The site on this bacterial ACT domain-containing protein poses a mixed chemical problem. Greasy side chains lie beside an acid, an amide and lysine-rich loops, so a binder must cover nonpolar surface while offering partners to nearby polar groups. The binder is a nanobody, numbered sequentially along its chain. All structures and binding effects here are computed rather than measured, and may be mistaken.

Target: MIRTPSAGYSIQIRLEIFTKPGMLGRVASAIGKAGGDIGAIDIVGFKKNITVRDIIVSVADIPMGQKVVDQLKQVKGVNVLNVTDRTYMVHQGKITLII

Starting nanobody: DVQLVESGGGLVQAGGSLGLSCAASGTTFEAFRAGWYRQAPGKQREMVATSPISGYTNYADSAKGRFTISRDNAKNTVYLQMNSLKPEDTAVYYCNYLFLDDDDDGDDYWGQGTQVTVSS

At the start, binder Phe32 in CDR1 rests against target Phe18, Ile50 and Gly77 through Asn79. CDR2 hydrogen-bonds to target Glu16, and Asp105 in CDR3 forms salt bridges with target Lys20 and Arg26. Each mutant is compared with the parent sequence, meaning the best design so far, and every edit is in the binder.

Asn58→Arg with Gly106→Ser is predicted to reduce affinity sharply. Asn58 in CDR2 only grazes the target, while the Gly106 backbone in CDR3 hydrogen-bonds to target Lys76. The mutant cannot be placed reliably. Serine may restrict a backbone shape that glycine allows, but arginine could equally be responsible.

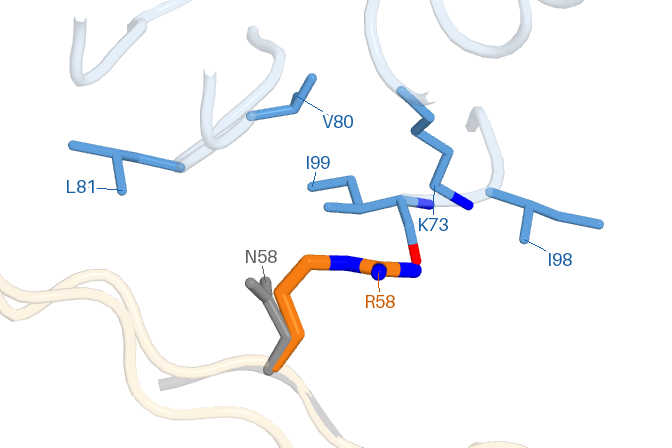
Asn58→Arg is laid onto the parent's pose near target Val80, Leu81 and Ile99, with the old side chain gray, the new one orange and the target blue. In every panel, a dashed line is a polar contact in that particular model; some don't hold up in repeat predictions, and the text doesn't count them.

Once Arg33→Ser and Asp107→Asn are introduced, the modelled interaction weakens. Arg33 in CDR1 hydrogen-bonds to target Asn79, whereas Asp107 in CDR3 has no lasting contact. Serine may be too short to keep that bond, though the mutant's position is too uncertain to tell.

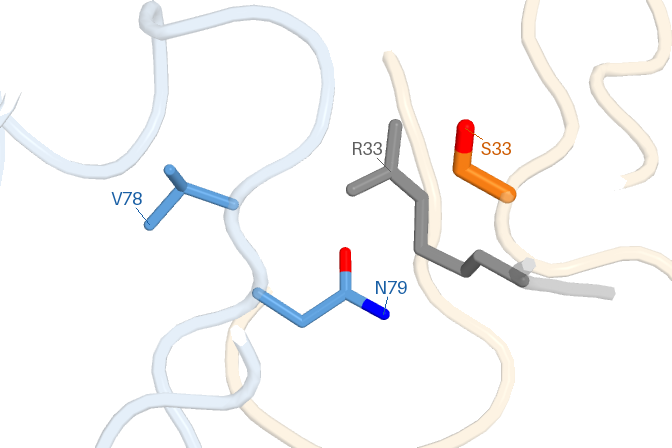
Arg33→Ser is shown beside target Val78 and Asn79.

With Phe32→Tyr and Ser54→Tyr in place, predicted engagement is far worse, and no dependable binding arrangement emerges. The first edit adds a hydroxyl to a ring in largely nonpolar surroundings. The second enlarges a CDR2 residue that hydrogen-bonds to target Glu16. Either could disturb the fit.

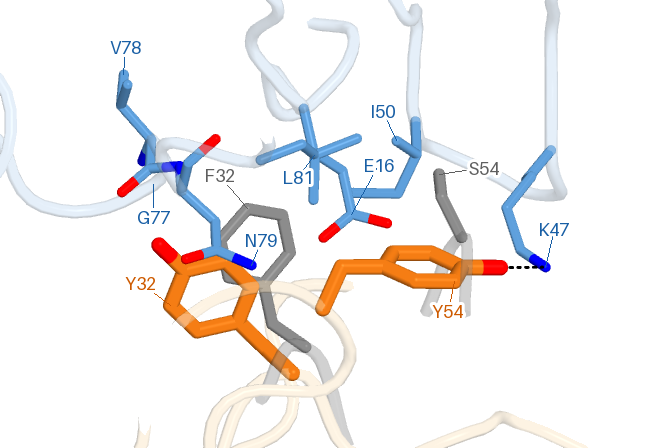
Phe32→Tyr and Ser54→Tyr are shown with target Glu16, Ile50, Gly77 and Asn79.

Pro52→Tyr with Leu100→Val is predicted to enhance affinity. In CDR2, proline touches target Asn79 and Leu81; tyrosine gives up Leu81 but adds a hydrogen bond to Asn79, which proline cannot donate. In CDR3, the smaller valine keeps leucine's contact with target Phe18.

The surrounding contacts shift too. Binder Phe32 and Arg33 release target Asn79 as binder Tyr56 meets it, binder Glu30 pairs with target Lys48, and binder Leu98 reaches target Lys76. Neither edit can take sole credit, and both enter the parent sequence.

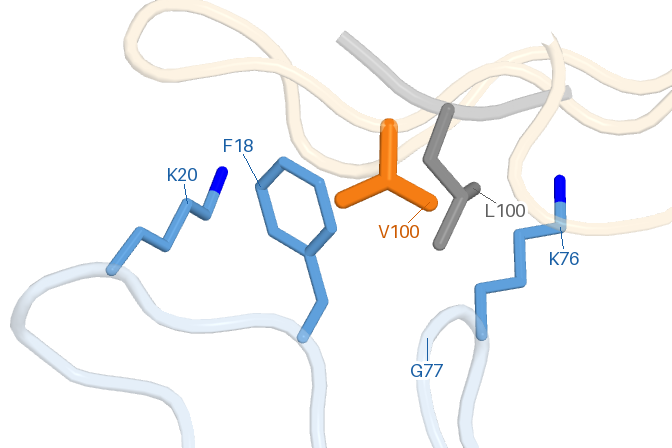
Leu100→Val is shown among target Phe18, Lys20, Lys76 and Gly77.

Once Phe32→Ile and Tyr52→Lys are introduced, the computed interaction weakens greatly, leaving the complex ill-defined. Isoleucine is nonpolar but lacks the flat face that Phe32 presents to target Phe18 and Gly77. Lysine replaces the ring against target Asn79 with a flexible, charged chain. Both changes plausibly cost close packing.

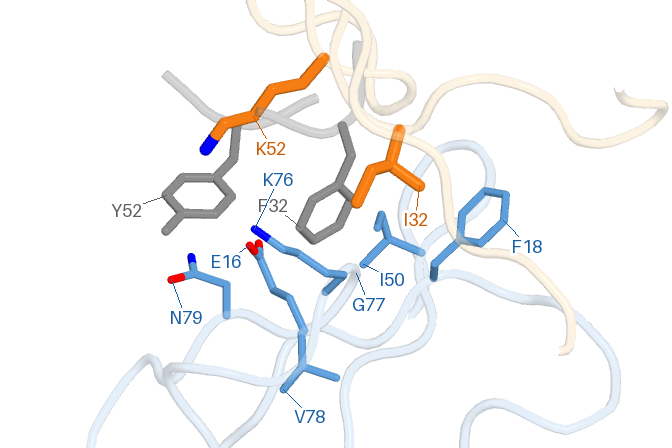
Phe32→Ile and Tyr52→Lys are shown with target Phe18, Ile50, Gly77 and Asn79.

With Ser54→Thr and Asp102→Ser in place, the target is expected to be engaged less well. Threonine keeps the hydrogen bond to target Glu16 and adds contact with target Lys47 and Ile50. Binder position 102 in CDR3 only brushes target Lys20, before and after. The salt bridge from binder Glu30 disappears, but the contacts do not establish a cause.

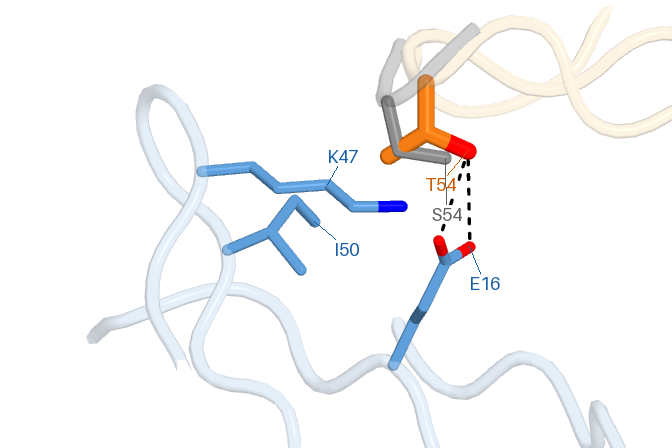
Ser54→Thr is shown with target Glu16, Lys47 and Ile50.

Ser54→Leu with Asp102→Gln is predicted to leave affinity about the same. Leucine trades the hydrogen bond to target Glu16 for packing against that residue and target Lys47, Lys48 and Ile50. Glutamine bonds to the backbone of target Thr19. These gains may offset losses elsewhere, including binder Phe32's contact with target Phe18 and binder Tyr52's bond to target Asn79. The parent sequence stays.

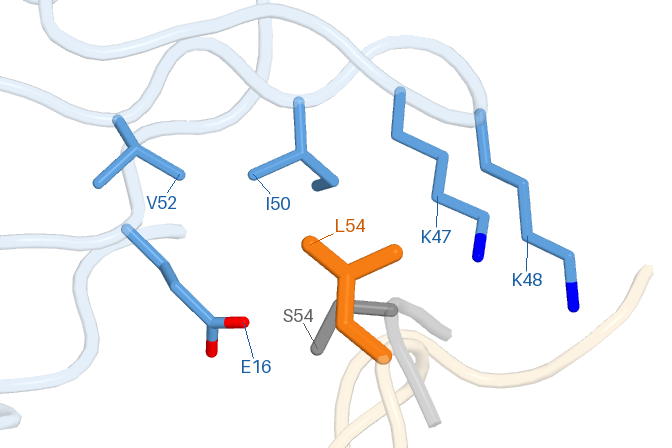
Ser54→Leu is shown with target Glu16, Lys47, Lys48 and Ile50.

Once Phe32→His and Tyr52→Ser are introduced, the modelled interaction weakens markedly. Histidine hydrogen-bonds to target Asn79 and the Gly77 backbone but leaves target Phe18, Ile50 and Val78. Serine bonds to target Glu16 instead of Asn79, and binder Leu98 loses target Lys76. The new polar contacts apparently cannot repay the lost nonpolar cover.

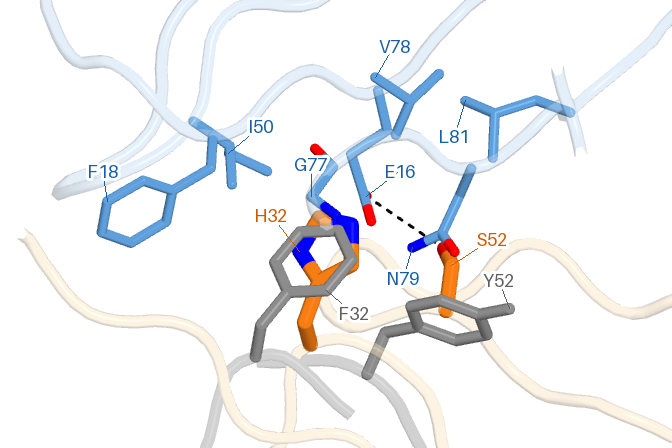
Phe32→His and Tyr52→Ser are shown with target Glu16, Phe18, Gly77 and Asn79.

With Phe32→Leu and Asp101→Gln in place, predicted engagement is much poorer, and the binder's placement is unresolved. Leucine keeps the greasy character of position 32 without its ring. Asp101 in CDR3 bonds to target Lys20 through its backbone, which glutamine could in principle also do, so suspicion leans toward the leucine.

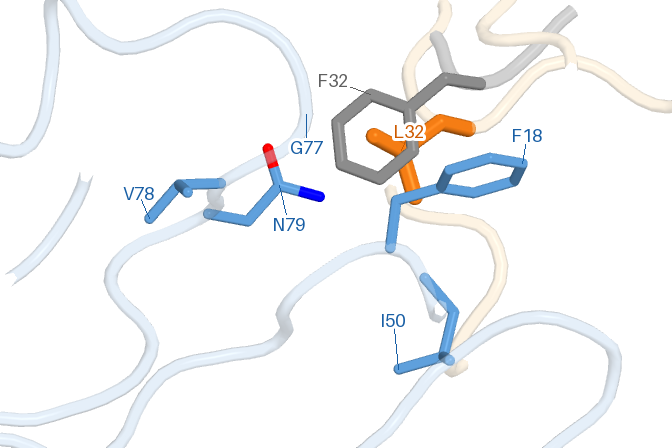
Phe32→Leu is shown with target Phe18, Ile50 and Gly77.

Phe32→Leu with Asp104→Thr is predicted to reduce affinity severely, again without a trustworthy complex. Asp104 is another CDR3 residue whose backbone bonds to target Lys20. A large loss with two different partner edits suggests that leucine is a poor substitute for the ring, although it is never tested alone.

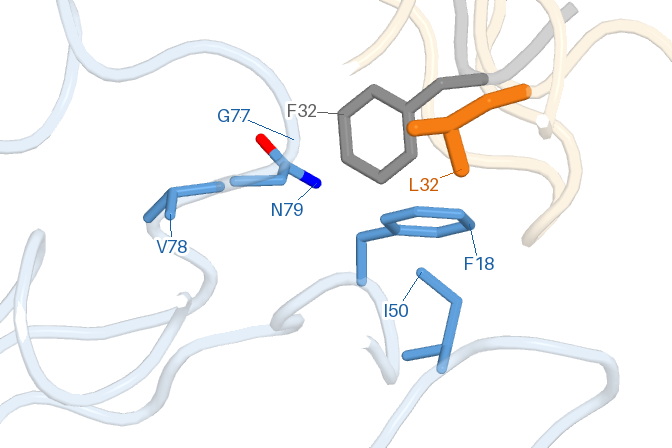
Phe32→Leu is shown beside target Phe18, Val78 and Asn79.

Once Val100→Asn and Asp101→Asn are introduced, the computed interaction becomes far weaker, and the mutant has no well-supported position. The first edit puts a polar amide where valine touches target Phe18, probably a poor match for that ring. The second removes a negative charge near target Lys20 and may also contribute.

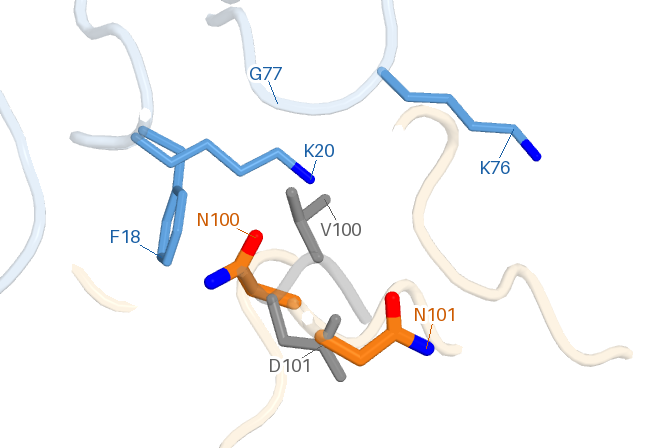
Val100→Asn and Asp101→Asn are shown with target Phe18, Lys20, Lys76 and Gly77.

With Leu98→Gln and Val100→Trp in place, the target is expected to be engaged far less well. Glutamine keeps the CDR3 contact with target Lys76 and adds a bond to the target Gly77 backbone. Tryptophan extends beyond target Phe18 to Lys20, Met23, Arg26, Lys76 and Gly77. These added contacts do not explain the loss, though crowding or the cost of burying polar groups might.

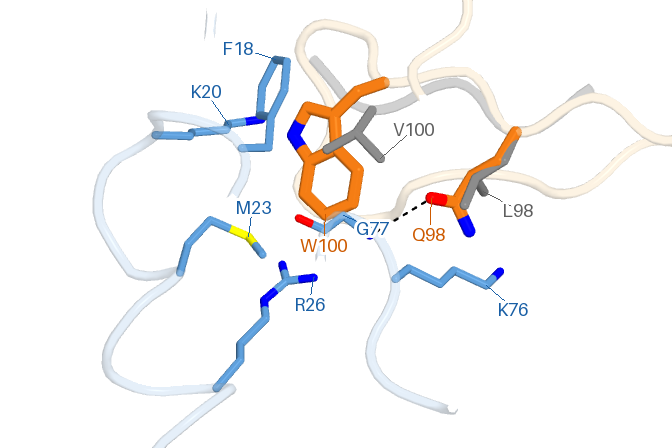
Val100→Trp and Leu98→Gln are shown with target Phe18, Met23, Arg26 and Lys76.

Phe32→Tyr with Tyr56→Arg is predicted to reduce affinity steeply. Tyr32 keeps target Phe18 and Gly77 but loses Ile50 and Val78. In CDR2, Arg56 keeps target Asn79 but loses Leu81. Binder Tyr52 and Ser54 also lose their hydrogen bonds, despite new CDR3 links to target Arg26. The added hydroxyl may unseat the ring, but arginine's share is unknown.

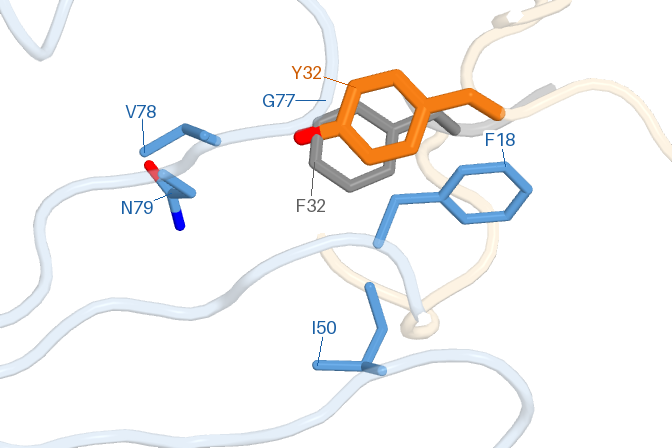
Phe32→Tyr is shown with target Phe18, Ile50, Gly77 and Val78.

Once Leu98→Gln and Val100→Tyr are introduced, the modelled interaction weakens. Glutamine behaves as before, and tyrosine spreads over much the same surface as tryptophan while hydrogen-bonding to target Arg26. Since the glutamine is shared, the milder loss favors tyrosine over tryptophan at binder position 100, perhaps for its smaller size or that bond.

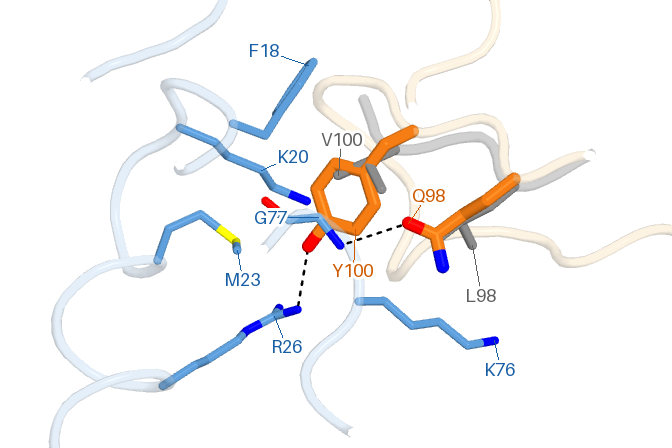
Val100→Tyr and Leu98→Gln are shown with target Phe18, Arg26, Lys76 and Gly77.

With Glu30→Ser and Asp104→Asn in place, predicted engagement roughly matches that of the parent sequence, which is retained. Serine gives up the CDR1 salt bridge to target Lys48, while asparagine preserves the backbone bond to target Lys20. Neither acidic side chain appears essential.

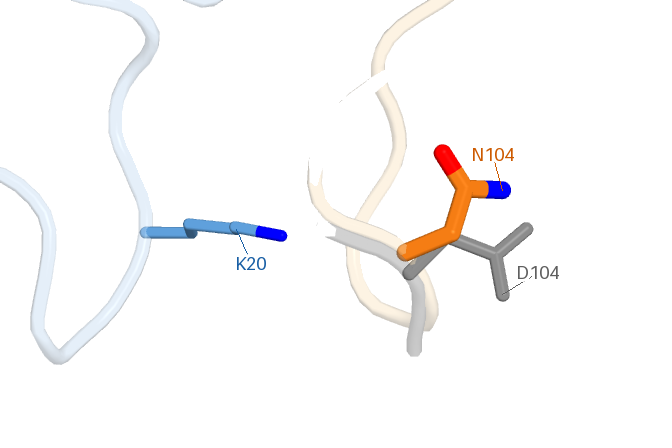
Asp104→Asn is shown beside target Lys20.

Tyr56→Ser with Asp101→Ser is predicted to enhance affinity. Ser56 exchanges tyrosine's packing on target Asn79 and Leu81 for a hydrogen bond to target Glu16, whose carboxylate suits a hydroxyl donor. Ser101 keeps the backbone bond to target Lys20, and binder Asn58 gains a bond to target Asn79. The new bonds may account for the gain, and both edits are carried forward.

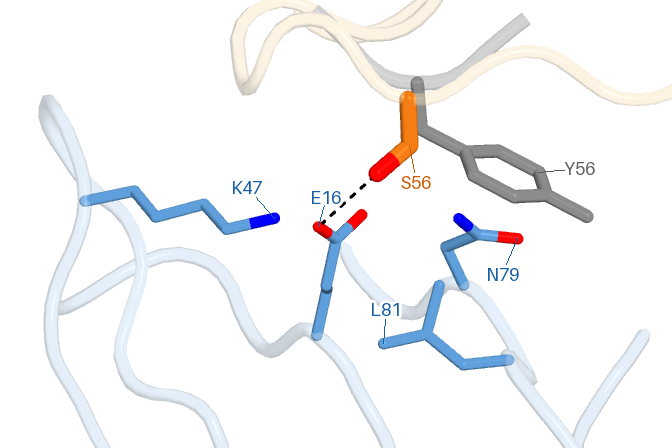
Tyr56→Ser is shown with target Glu16, Lys47, Asn79 and Leu81.

Once Phe29→Lys and Asp107→Ser are introduced, the computed interaction strengthens. Neither position, in CDR1 and CDR3 respectively, holds a steady target contact before or after. Binder Val100 gains contact with target Gly77, while binder Asn58 and Asp104 lose their hydrogen bonds. The contacts offer no clear explanation, so the effect may be indirect. Both edits join the parent sequence.

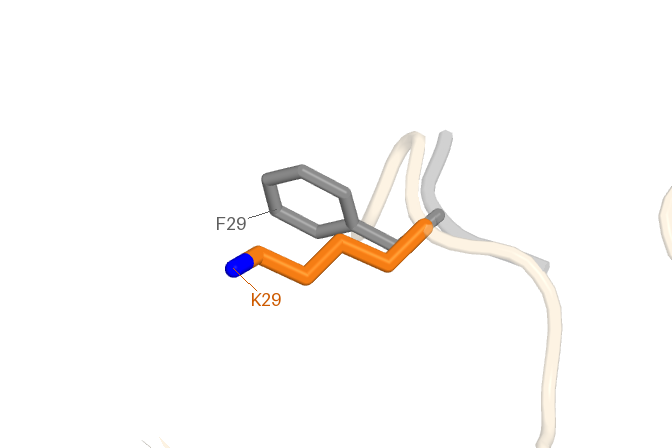
Phe29→Lys is shown with no target residue close enough to draw.

With Ile53→Phe and Asp105→Glu in place, the target is expected to be engaged less well. Phenylalanine extends the CDR2 contact from target Ile50 to Phe18 and Asn49. Glutamate keeps aspartate's charge but only skims target Lys20 and Arg26, losing both salt bridges. Its extra length may misplace the carboxylate, although the larger ring could also matter.

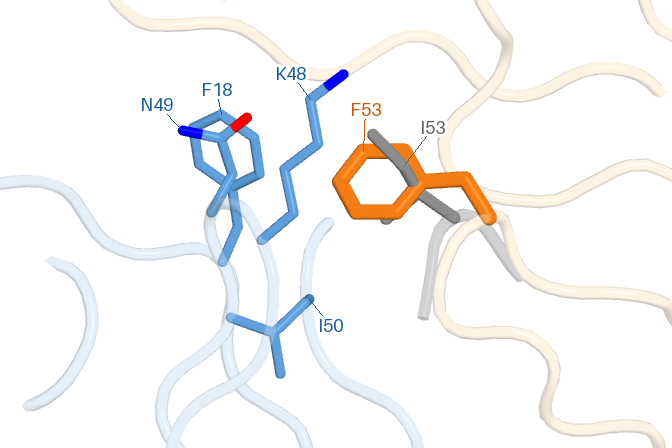
Ile53→Phe is shown with target Phe18, Lys48, Asn49 and Ile50.

The best design overall carries Phe29→Lys, Pro52→Tyr, Tyr56→Ser, Leu100→Val, Asp101→Ser and Asp107→Ser. It is predicted to bind far better than the starting nanobody, and its interface is modelled with confidence.

Final nanobody: DVQLVESGGGLVQAGGSLGLSCAASGTTKEAFRAGWYRQAPGKQREMVATSYISGSTNYADSAKGRFTISRDNAKNTVYLQMNSLKPEDTAVYYCNYLFVSDDDDGSDYWGQGTQVTVSS

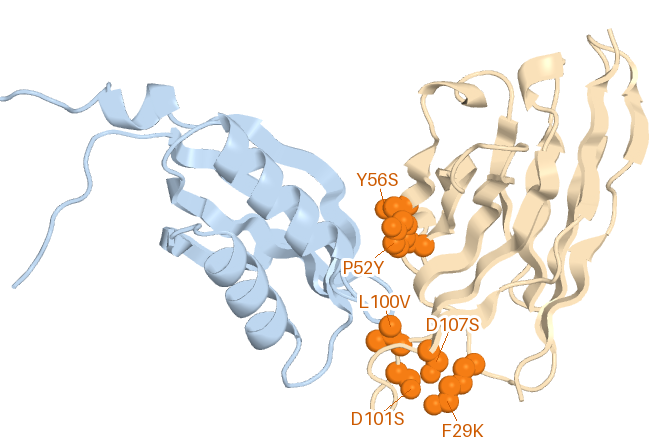
The whole final complex has the target in pale blue and the binder in pale orange, with side chains that differ from the start as orange spheres.

The predictions favor a nonpolar core with well-placed polar partners around it, though paired edits make each preference an inference. Binder position 32 wants phenylalanine against target Phe18, Ile50, Gly77 and Val78, since every mutant replacing it fares far worse. Compact nonpolar residues support it: Val100 on target Phe18 and Gly77, Ile53 on target Ile50, and Leu98 on target Lys76.

Around that core, the models favor binder Tyr52 for target Asn79 and serines at 54 and 56 for target Glu16, although a mutant with Leu54 holds level. Target Lys20 and Arg26 are best met by binder Asp105, with the backbone at 101 and 102 also bonding to Lys20. The salt bridge from binder Glu30 appears optional. The predictions argue against replacing Phe32, placing an amide or a large ring at position 100, lengthening Asp105, or choosing any side chain merely because it touches more of the target.